# Sequence changes in a nanobody against a Chloroflexota nucleotidyltransferase domain

The starting design was a 114-residue nanobody that sat with all three CDRs and part of its framework against the target, a polymerase beta nucleotidyltransferase domain-containing protein from Chloroflexota.

Target sequence: MSHHISPEQLARYRETHRKRREARARALAARREQAWAEARKAARLLKEEFGAQRVVLFGSLVREGGRFFDERSDIDLAVWGMGWRDLLRAWSRLNASPFTFAFDVMLIEDARPSLRERIEHEGVNL

Starting nanobody: DVQLQESGGGLVQAGGSLRLSCAASGSLLSMRLVGWWRQAPGKEREFVARIRRGDDPFLADSVKGRFTISIDSAENTLALQMNRLKPEDTAVYYCFAARRDVYWGQGTQVTVSS

Backbone model:
């Protein structure tokens, strides 16, 4: 009966599915490591070239060990000491080569109170 | 690639009102940041108002209480309602939108006469 899946075919299917899940997990872990590396480079650029005094990484890369950081996720940065005159230029720099991730740059003045509290308590100073 | 087109500029008496509109070829709701800048003759560009996705609008102190910024998702336009206009509001007004890239409009002239 070629229309019924044998125990051997089912085992092969489950093994293939497991291997794909493991490969995806490794890829996401590697992507998180790369995202952290780029976030640190971005913070240095913001401080050195755009006058930022403090840069905090927050959002999905930080929360719950980066469990929900995936291929579509942004790197979220909160910035102190940088003005609006510089924001869009900094945005363009961080969202172009050599950076490979999408960056969302927020001046801390723009964060509503609940988000600011979360950034202060859960974020990582870079 | 997103194109932005401003409209609604013109000449208005001091104390009057204008509504600027910015039509976008791509979804404004997909943008992380949208807003308006202006540039008066001989001056640097100045932020007027912005909306970050998921947050309340932010307006410059010089226009707070007089201007309102909003997105019309059905029409896919960004609007700037300008009330109680002053001669100091005379400028070219530019809309912008940012996702990964930053997109700018061509600008629309607003002139406020006394």
């Amino acid at each position: 009966m070629s229309h019924h899946i044998s125990p051997e075919q089912l085992a092969r299917y489950r093994e293939t599915h497991r291997k794909r899940r493991e490969a995806r997990a490794r890829a996401l872990a590697a992507r998180r490591e790369q995202a952290w590396a780029e976030a640190r480079k971005a913070a240095r650029l913001l401080k050195e070239e755009f006058g930022a005094q403090r840069v905090v990484l927050f959002g999905s890369l930080v929360r719950e060990g980066g469990r929900f950081f995936d291929e579509r996720s942004d790197i979220d940065l909160a910035v102190w000491g940088m003005g609006w005159r510089d924001l869009l230029r900094a945005w363009s720099r961080l969202n172009a080569s050599p950076f490979t991730f999408a960056f969302d740059v927020m001046l801390i003045e723009d964060a509503r109170p609940s988000l600011r509290e979360r950034i202060e308590h859960e974020g990582v100073n870079l | 690639d997103v194109q932005l087109q401003e409209s609604g500029g013109g000449l208005v008496q001091a104390g009057g009102s204008l509504r600027l509109s910015c039509a976008a070829s791509g979804s404004l709701l997909s943008m992380r940041l949208v807003g308006w800048w202006r540039q008066a003759p001989g001056k640097e560009r100045e932020f007027v108002a912005r909306i970050r996705r998921g947050d309340d609008p932010f307006l410059a102190d010089s226009v707070k209480g007089r201007f309102t910024i909003s997105i019309d998702s059905a029409e896919n336009t960004l609007a700037l309602q300008m009330n109680r206009l002053k001669p100091e509001d005379t400028a070219v007004y530019y809309c912008f939108a940012a996702r990964r890239d930053v997109y700018w409009g061509q600008g629309t002239q607003v002139t406020v006469s006394s």

Structures and outcomes were computed rather than measured, with each change judged by how a structure prediction model scored the interface. Numbering is sequential along each chain and follows no antibody scheme.

The nanobody's framework and CDR3 covered a hydrophobic helical patch: F47 lay against target W84, W37, F96 and W104 gathered around target L88, and A98 and V102 met target W91. Nearby, binder E44 paired with target R85, and binder R100 reached target N95. CDR1 and CDR2 faced a strand and its neighbouring charged residues, where binder R32, R50, R52 and D55 formed salt bridges with target D74, D110, D104 and R112, respectively. Each mutant was made from, and compared with, the best design so far, called the parent.

Mutant 1. R32Q+R100N ranked far worse than the starting design. R32 had paired with target D74 and leaned on W91, while R100 had hydrogen-bonded to the backbone of target N95. The mutant could not be placed reliably, so its contacts were unknown. Two shorter, neutral amides may have lacked the reach or charge to replace the arginines.

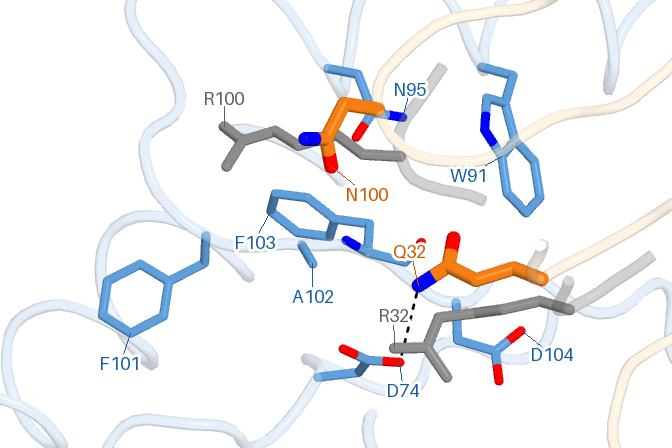
R32Q+R100N near target D74, W91 and N95, with old side chains in gray, new ones in orange and target residues in blue. In every panel, a dashed line is a polar contact in that particular model; some don't hold up in repeat predictions, and the text doesn't count them.

Mutant 2. R32N+R52G was predicted to impair binding. N32 still touched target W91 but held D74 by a hydrogen bond in place of a salt bridge. Glycine gave up everything R52 had done along the target strand: the salt bridge to D104, the hydrogen bond to the V105 backbone and the contact with M106. A new pairing of binder D56 with target R112 apparently did not compensate.

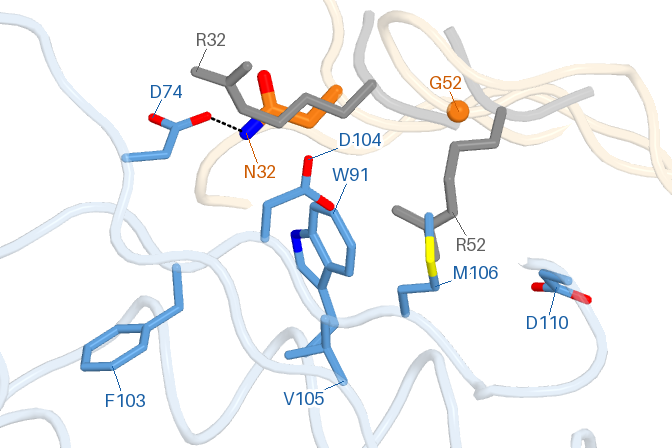
R32N+R52G beside target D74, W91, D104, V105 and M106.

Mutant 3. R32I+F58M was inferior by the score. Isoleucine kept the contact with target W91 but could not pair with D74. M58 rested against target D110, which the phenylalanine had only grazed. The lost salt bridge was a plausible cause, although the two swaps could not be separated.

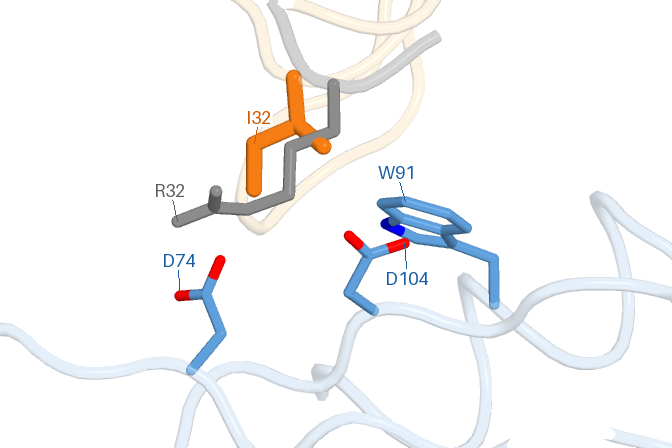
R32I with target D74, W91 and D104.

Mutant 4. R52N+R100K ranked worse, leaving the starting design as the parent. N52 retained target M106 but lost the bonds to D104 and V105. K100 stayed against target N95 without the hydrogen bond to its backbone. Both swaps thus removed polar interactions made by an arginine, which probably accounted for the decline.

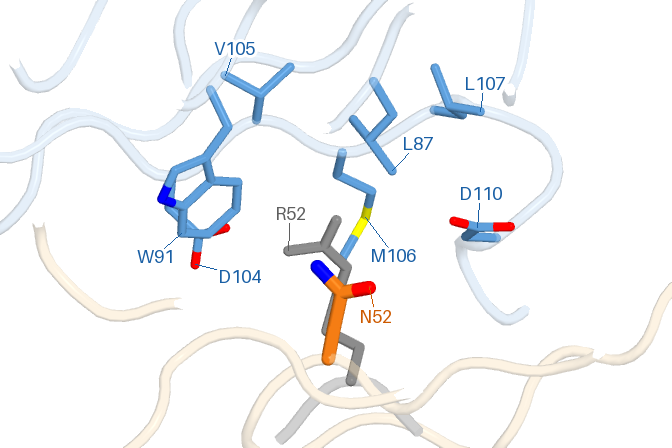
R52N facing target D104, V105 and M106.

Mutant 5. D55H+V102L was predicted to improve binding and became the parent. Position 55 traded its salt bridge with target R112 for contacts with M106 and A111, while the longer L102 reached target L88 as well as W91. The backbone of binder R45 also gained a hydrogen bond to target R85, and binder F58 settled against target E109. Broader packing from either swap may have outweighed the lost charge pair.

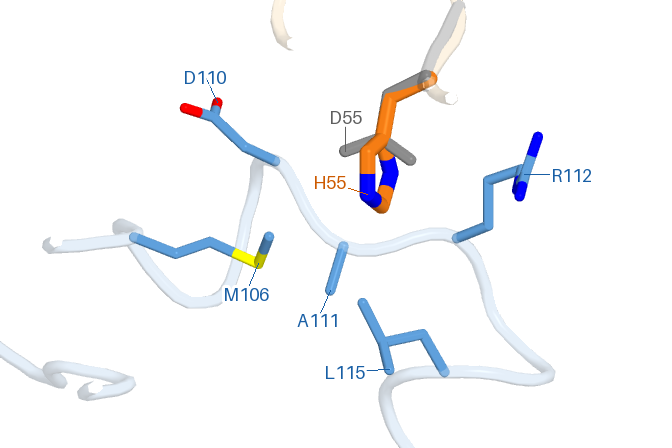
D55H among target M106, A111 and R112.

Mutant 6. R32K+H55D was predicted to be tolerated, ranking about level with the parent, and was not kept. The parent's R32 paired with both target D74 and D104; lysine kept the D74 bridge and still touched W91 and D104. The restored D55 only brushed the target, without recovering its bridge to R112. Either both swaps mattered little here or their effects cancelled.

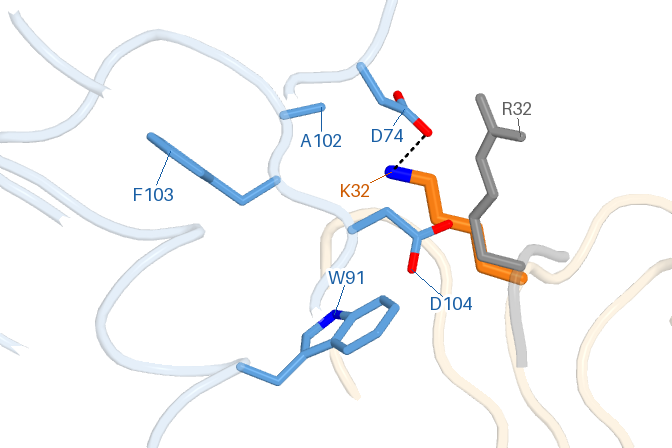
R32K alongside target D74, W91 and D104.

Mutant 7. R52F+F96L was superior by the score, and both swaps were carried forward. F52 gave up the arginine's bonds to target D104 and V105 and lay against L87, M106, L107 and D110, a largely nonpolar surface that seemed well suited to an aromatic ring. L96 contacted target L88, whereas the parent's F96 had touched W84. Binder R53 also picked up a salt bridge with target D74, and binder R32 a hydrogen bond to the target F103 backbone, perhaps making up for the polar bonds lost.

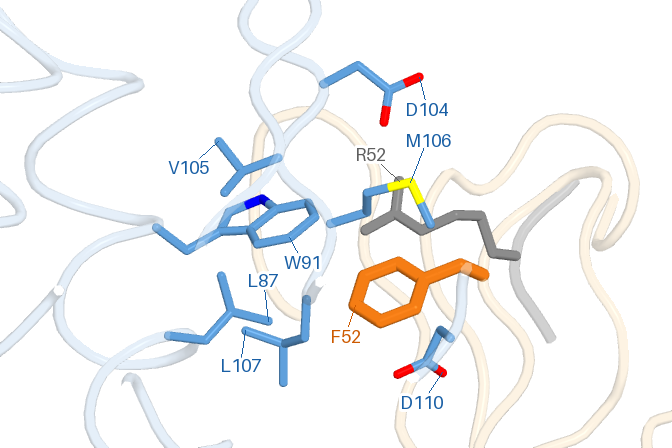
R52F with target L87, M106, L107 and D110.

Mutant 8. F58V+A98V was predicted to destabilize the complex severely. The smaller V58 kept target D110 but lost E109, and V98 met target W91 as alanine had. Elsewhere, binder L33, F52 and R53 lost their interactions with target W91, L107 and D74, respectively. A branched side chain at 98 may have pushed the loops out of position, though removing the ring at 58 could also have contributed.

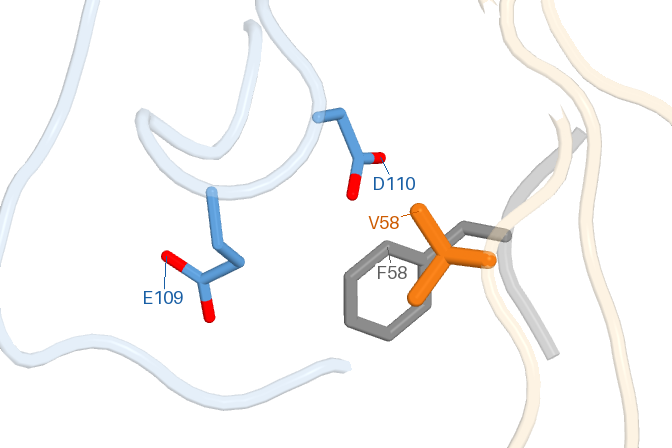
F58V next to target E109 and D110.

Mutant 9. R32L+R50L ranked far below the parent. R32 had lain on target W91 and bonded to the F103 backbone, and R50 had formed the salt bridge to target D110. No dependable arrangement emerged for the mutant. A leucine side chain can make neither polar interaction, which suggested that at least one helped to locate the nanobody.

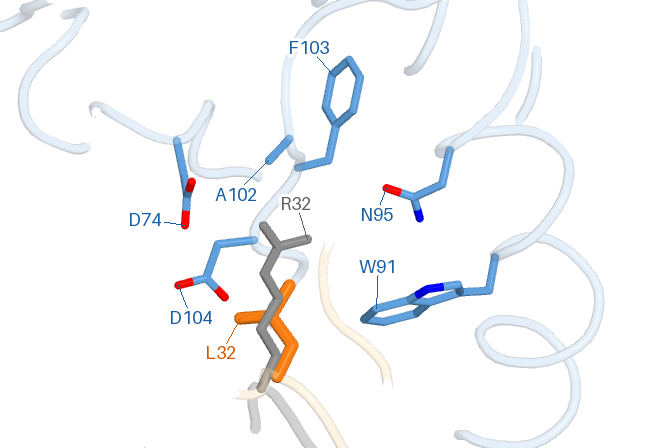
R32L near target D74, W91 and F103.

Mutant 10. R32K+L102V was predicted to be advantageous and became the parent, returning position 102 to its original valine. Like the arginine, K32 touched target W91 and bonded to the F103 backbone; like the leucine, V102 met target L88 and W91. Binder F52 gained target V105, while binder H55 and D56 let go of target L115 and R112. These small shifts did not clearly explain the gain.

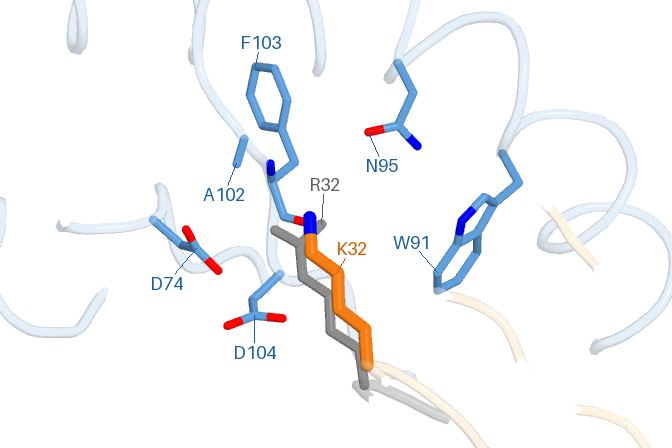
R32K beside target W91, F103 and D104.

Mutant 11. L33M+A98S was far inferior by the score. Both original residues had touched target W91, but M33 instead met W84 and L88, and S98 met L88. Binder K32 lost its bond to target F103, and binder F52 came away from target V105 and L107. The nanobody seemed to have shifted on the helix, perhaps because a longer chain at 33 or a hydroxyl at 98 fitted poorly against the tryptophan.

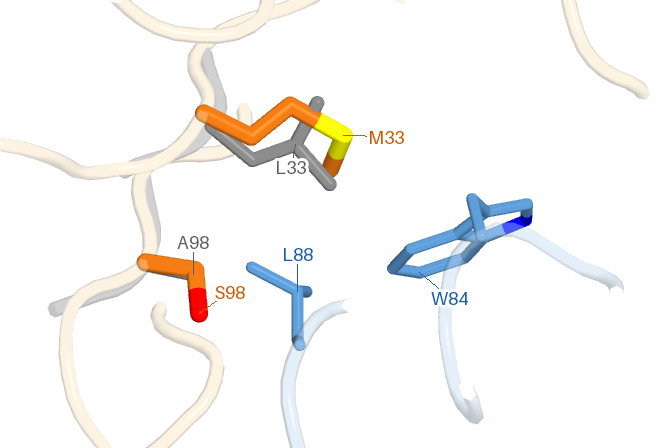
L33M+A98S with target W84 and L88, the old binder superimposed on the new pose.

Mutant 12. F58L+R99L was predicted to be damaging. L58 still touched target E109 and D110, and L99 kept the hydrogen bond to target W91, which came from the binder's backbone. The local contacts therefore offered no explanation. The cost may have been indirect, since binder F52 slipped from target V105 and L107 toward W91, and binder R53 lost a salt bridge with target D104.

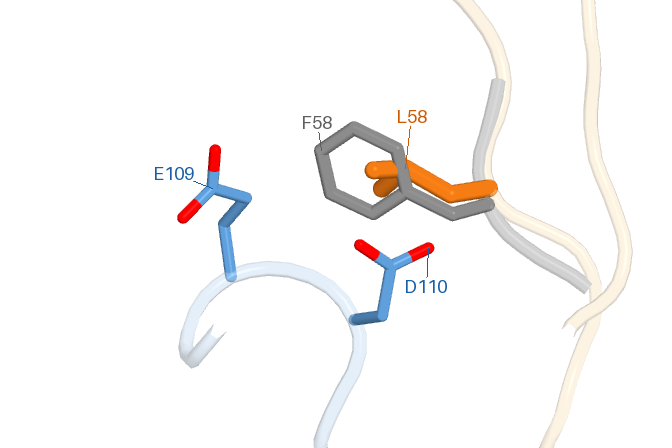
F58L alongside target E109 and D110.

Mutant 13. R100G+V102L ranked much worse. R100 had rested on target N95 and bonded to it through its own backbone, whereas G100 bonded to target W91. Position 102 kept the same partners, but binder K32 and R45 lost their hydrogen bonds to target F103 and R85. Since earlier parents had carried L102, suspicion fell more on the glycine, which could have loosened CDR3, but neither swap was tested alone.

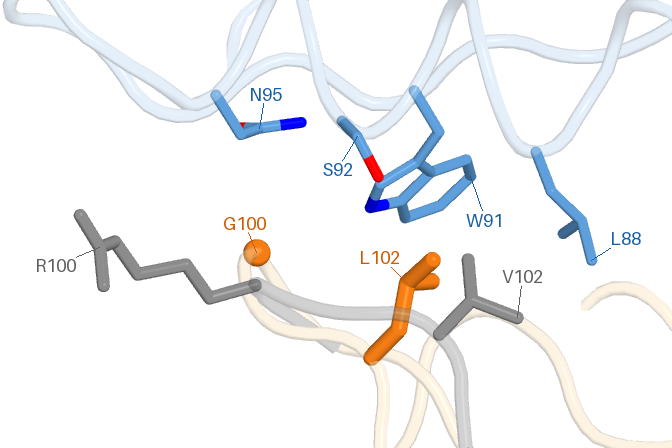
R100G+V102L against target L88, W91, S92 and N95.

Mutant 14. R53L+H55I was predicted to impair binding greatly. R53 had bridged target D74 and D104, and leucine found no lasting partner. I55 kept target M106 and added L115. Binder K32 took over both aspartates but left the target F103 backbone, suggesting that one positive side chain could not serve this whole acidic corner.

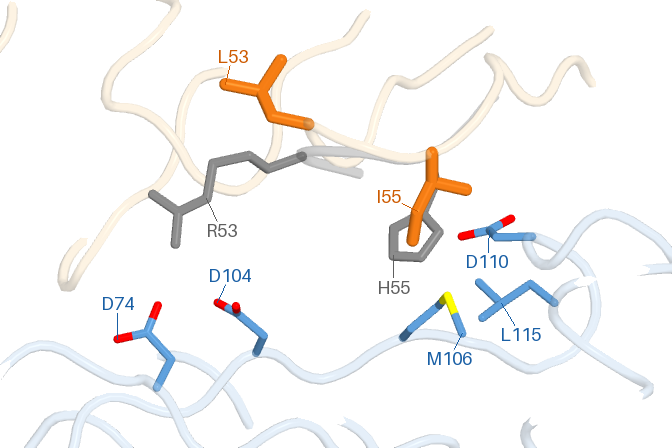
R53L+H55I with target D74, D104, M106 and L115.

Mutant 15. F52Y+A98T was predicted to destabilize the complex. Tyrosine gained a hydrogen bond to target D104 and a contact with W91, but left L87 and L107. T98 remained on target W91, while binder L33 lost that contact and binder R53 lost its bridge to target D74. The hydroxyl may have drawn the ring off its nonpolar seat, or the branched threonine may have crowded the tryptophan, as suspected for valine.

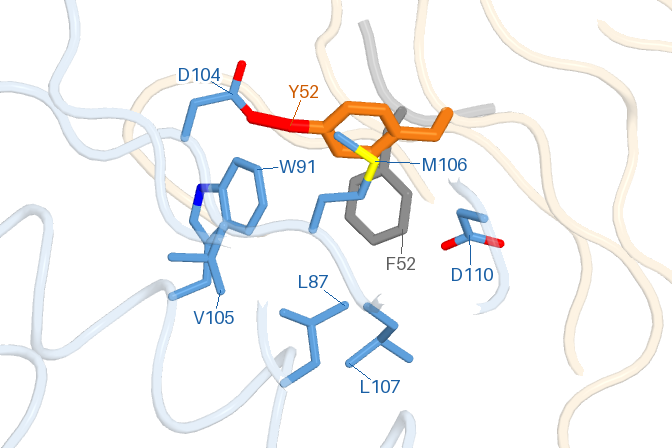
F52Y among target L87, W91, D104 and L107.

Mutant 16. F58Y+R99K ranked about the same as the parent, which was retained. Y58 preserved the contacts with target E109 and D110, and K99 preserved the backbone hydrogen bond to target W91. Keeping a ring at one position and a positive charge at the other apparently disturbed little.

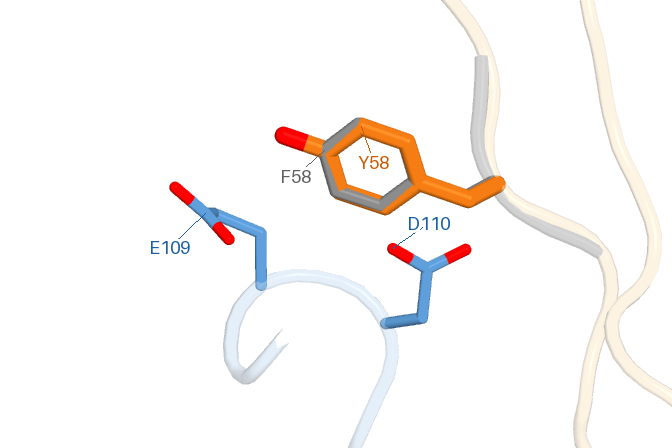
F58Y beside target E109 and D110.

The best design was mutant 10, which carried R32K+R52F+D55H+F96L relative to the start. It ranked far better than the starting nanobody, and its interface was predicted with confidence.

Final nanobody: DVQLQESGGGLVQAGGSLRLSCAASGSLLSMKLVGWWRQAPGKEREFVARIFRGHDPFLADSVKGRFTISIDSAENTLALQMNRLKPEDTAVYYCLAARRDVYWGQGTQVTVSS

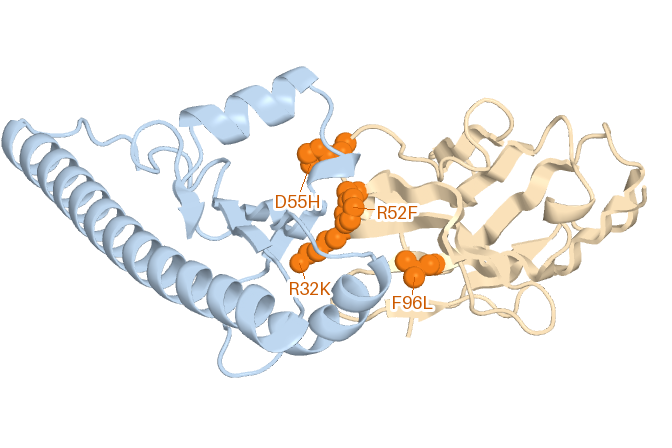
The final complex, with the target in pale blue, the nanobody in pale orange and side chains that differ from the start as orange spheres.

The predictions favored a binder that covered the target's helical W84, L88 and W91 with nonpolar side chains. Binder W37 and F47 served the first, L96, V102 and W104 the second, and L33, a small A98 and V102 the third. Beside the strand, they favored a plain aromatic ring at binder 52, facing target L87, V105, M106 and L107. Either phenylalanine or tyrosine appeared to suit binder 58, while the case for histidine at 55 was weaker.

Around this core, the preferred designs kept positive side chains: lysine or arginine at binder 32 near the target F103 backbone, R50 against target D110, R53 between target D74 and D104, and R100 on target N95. Because the swaps came in pairs, individual assignments remained inferences. With that caution, the predictions argued against removing those charges, replacing the ring at binder 58 with an aliphatic chain, adding a hydroxyl at 52 or enlarging A98.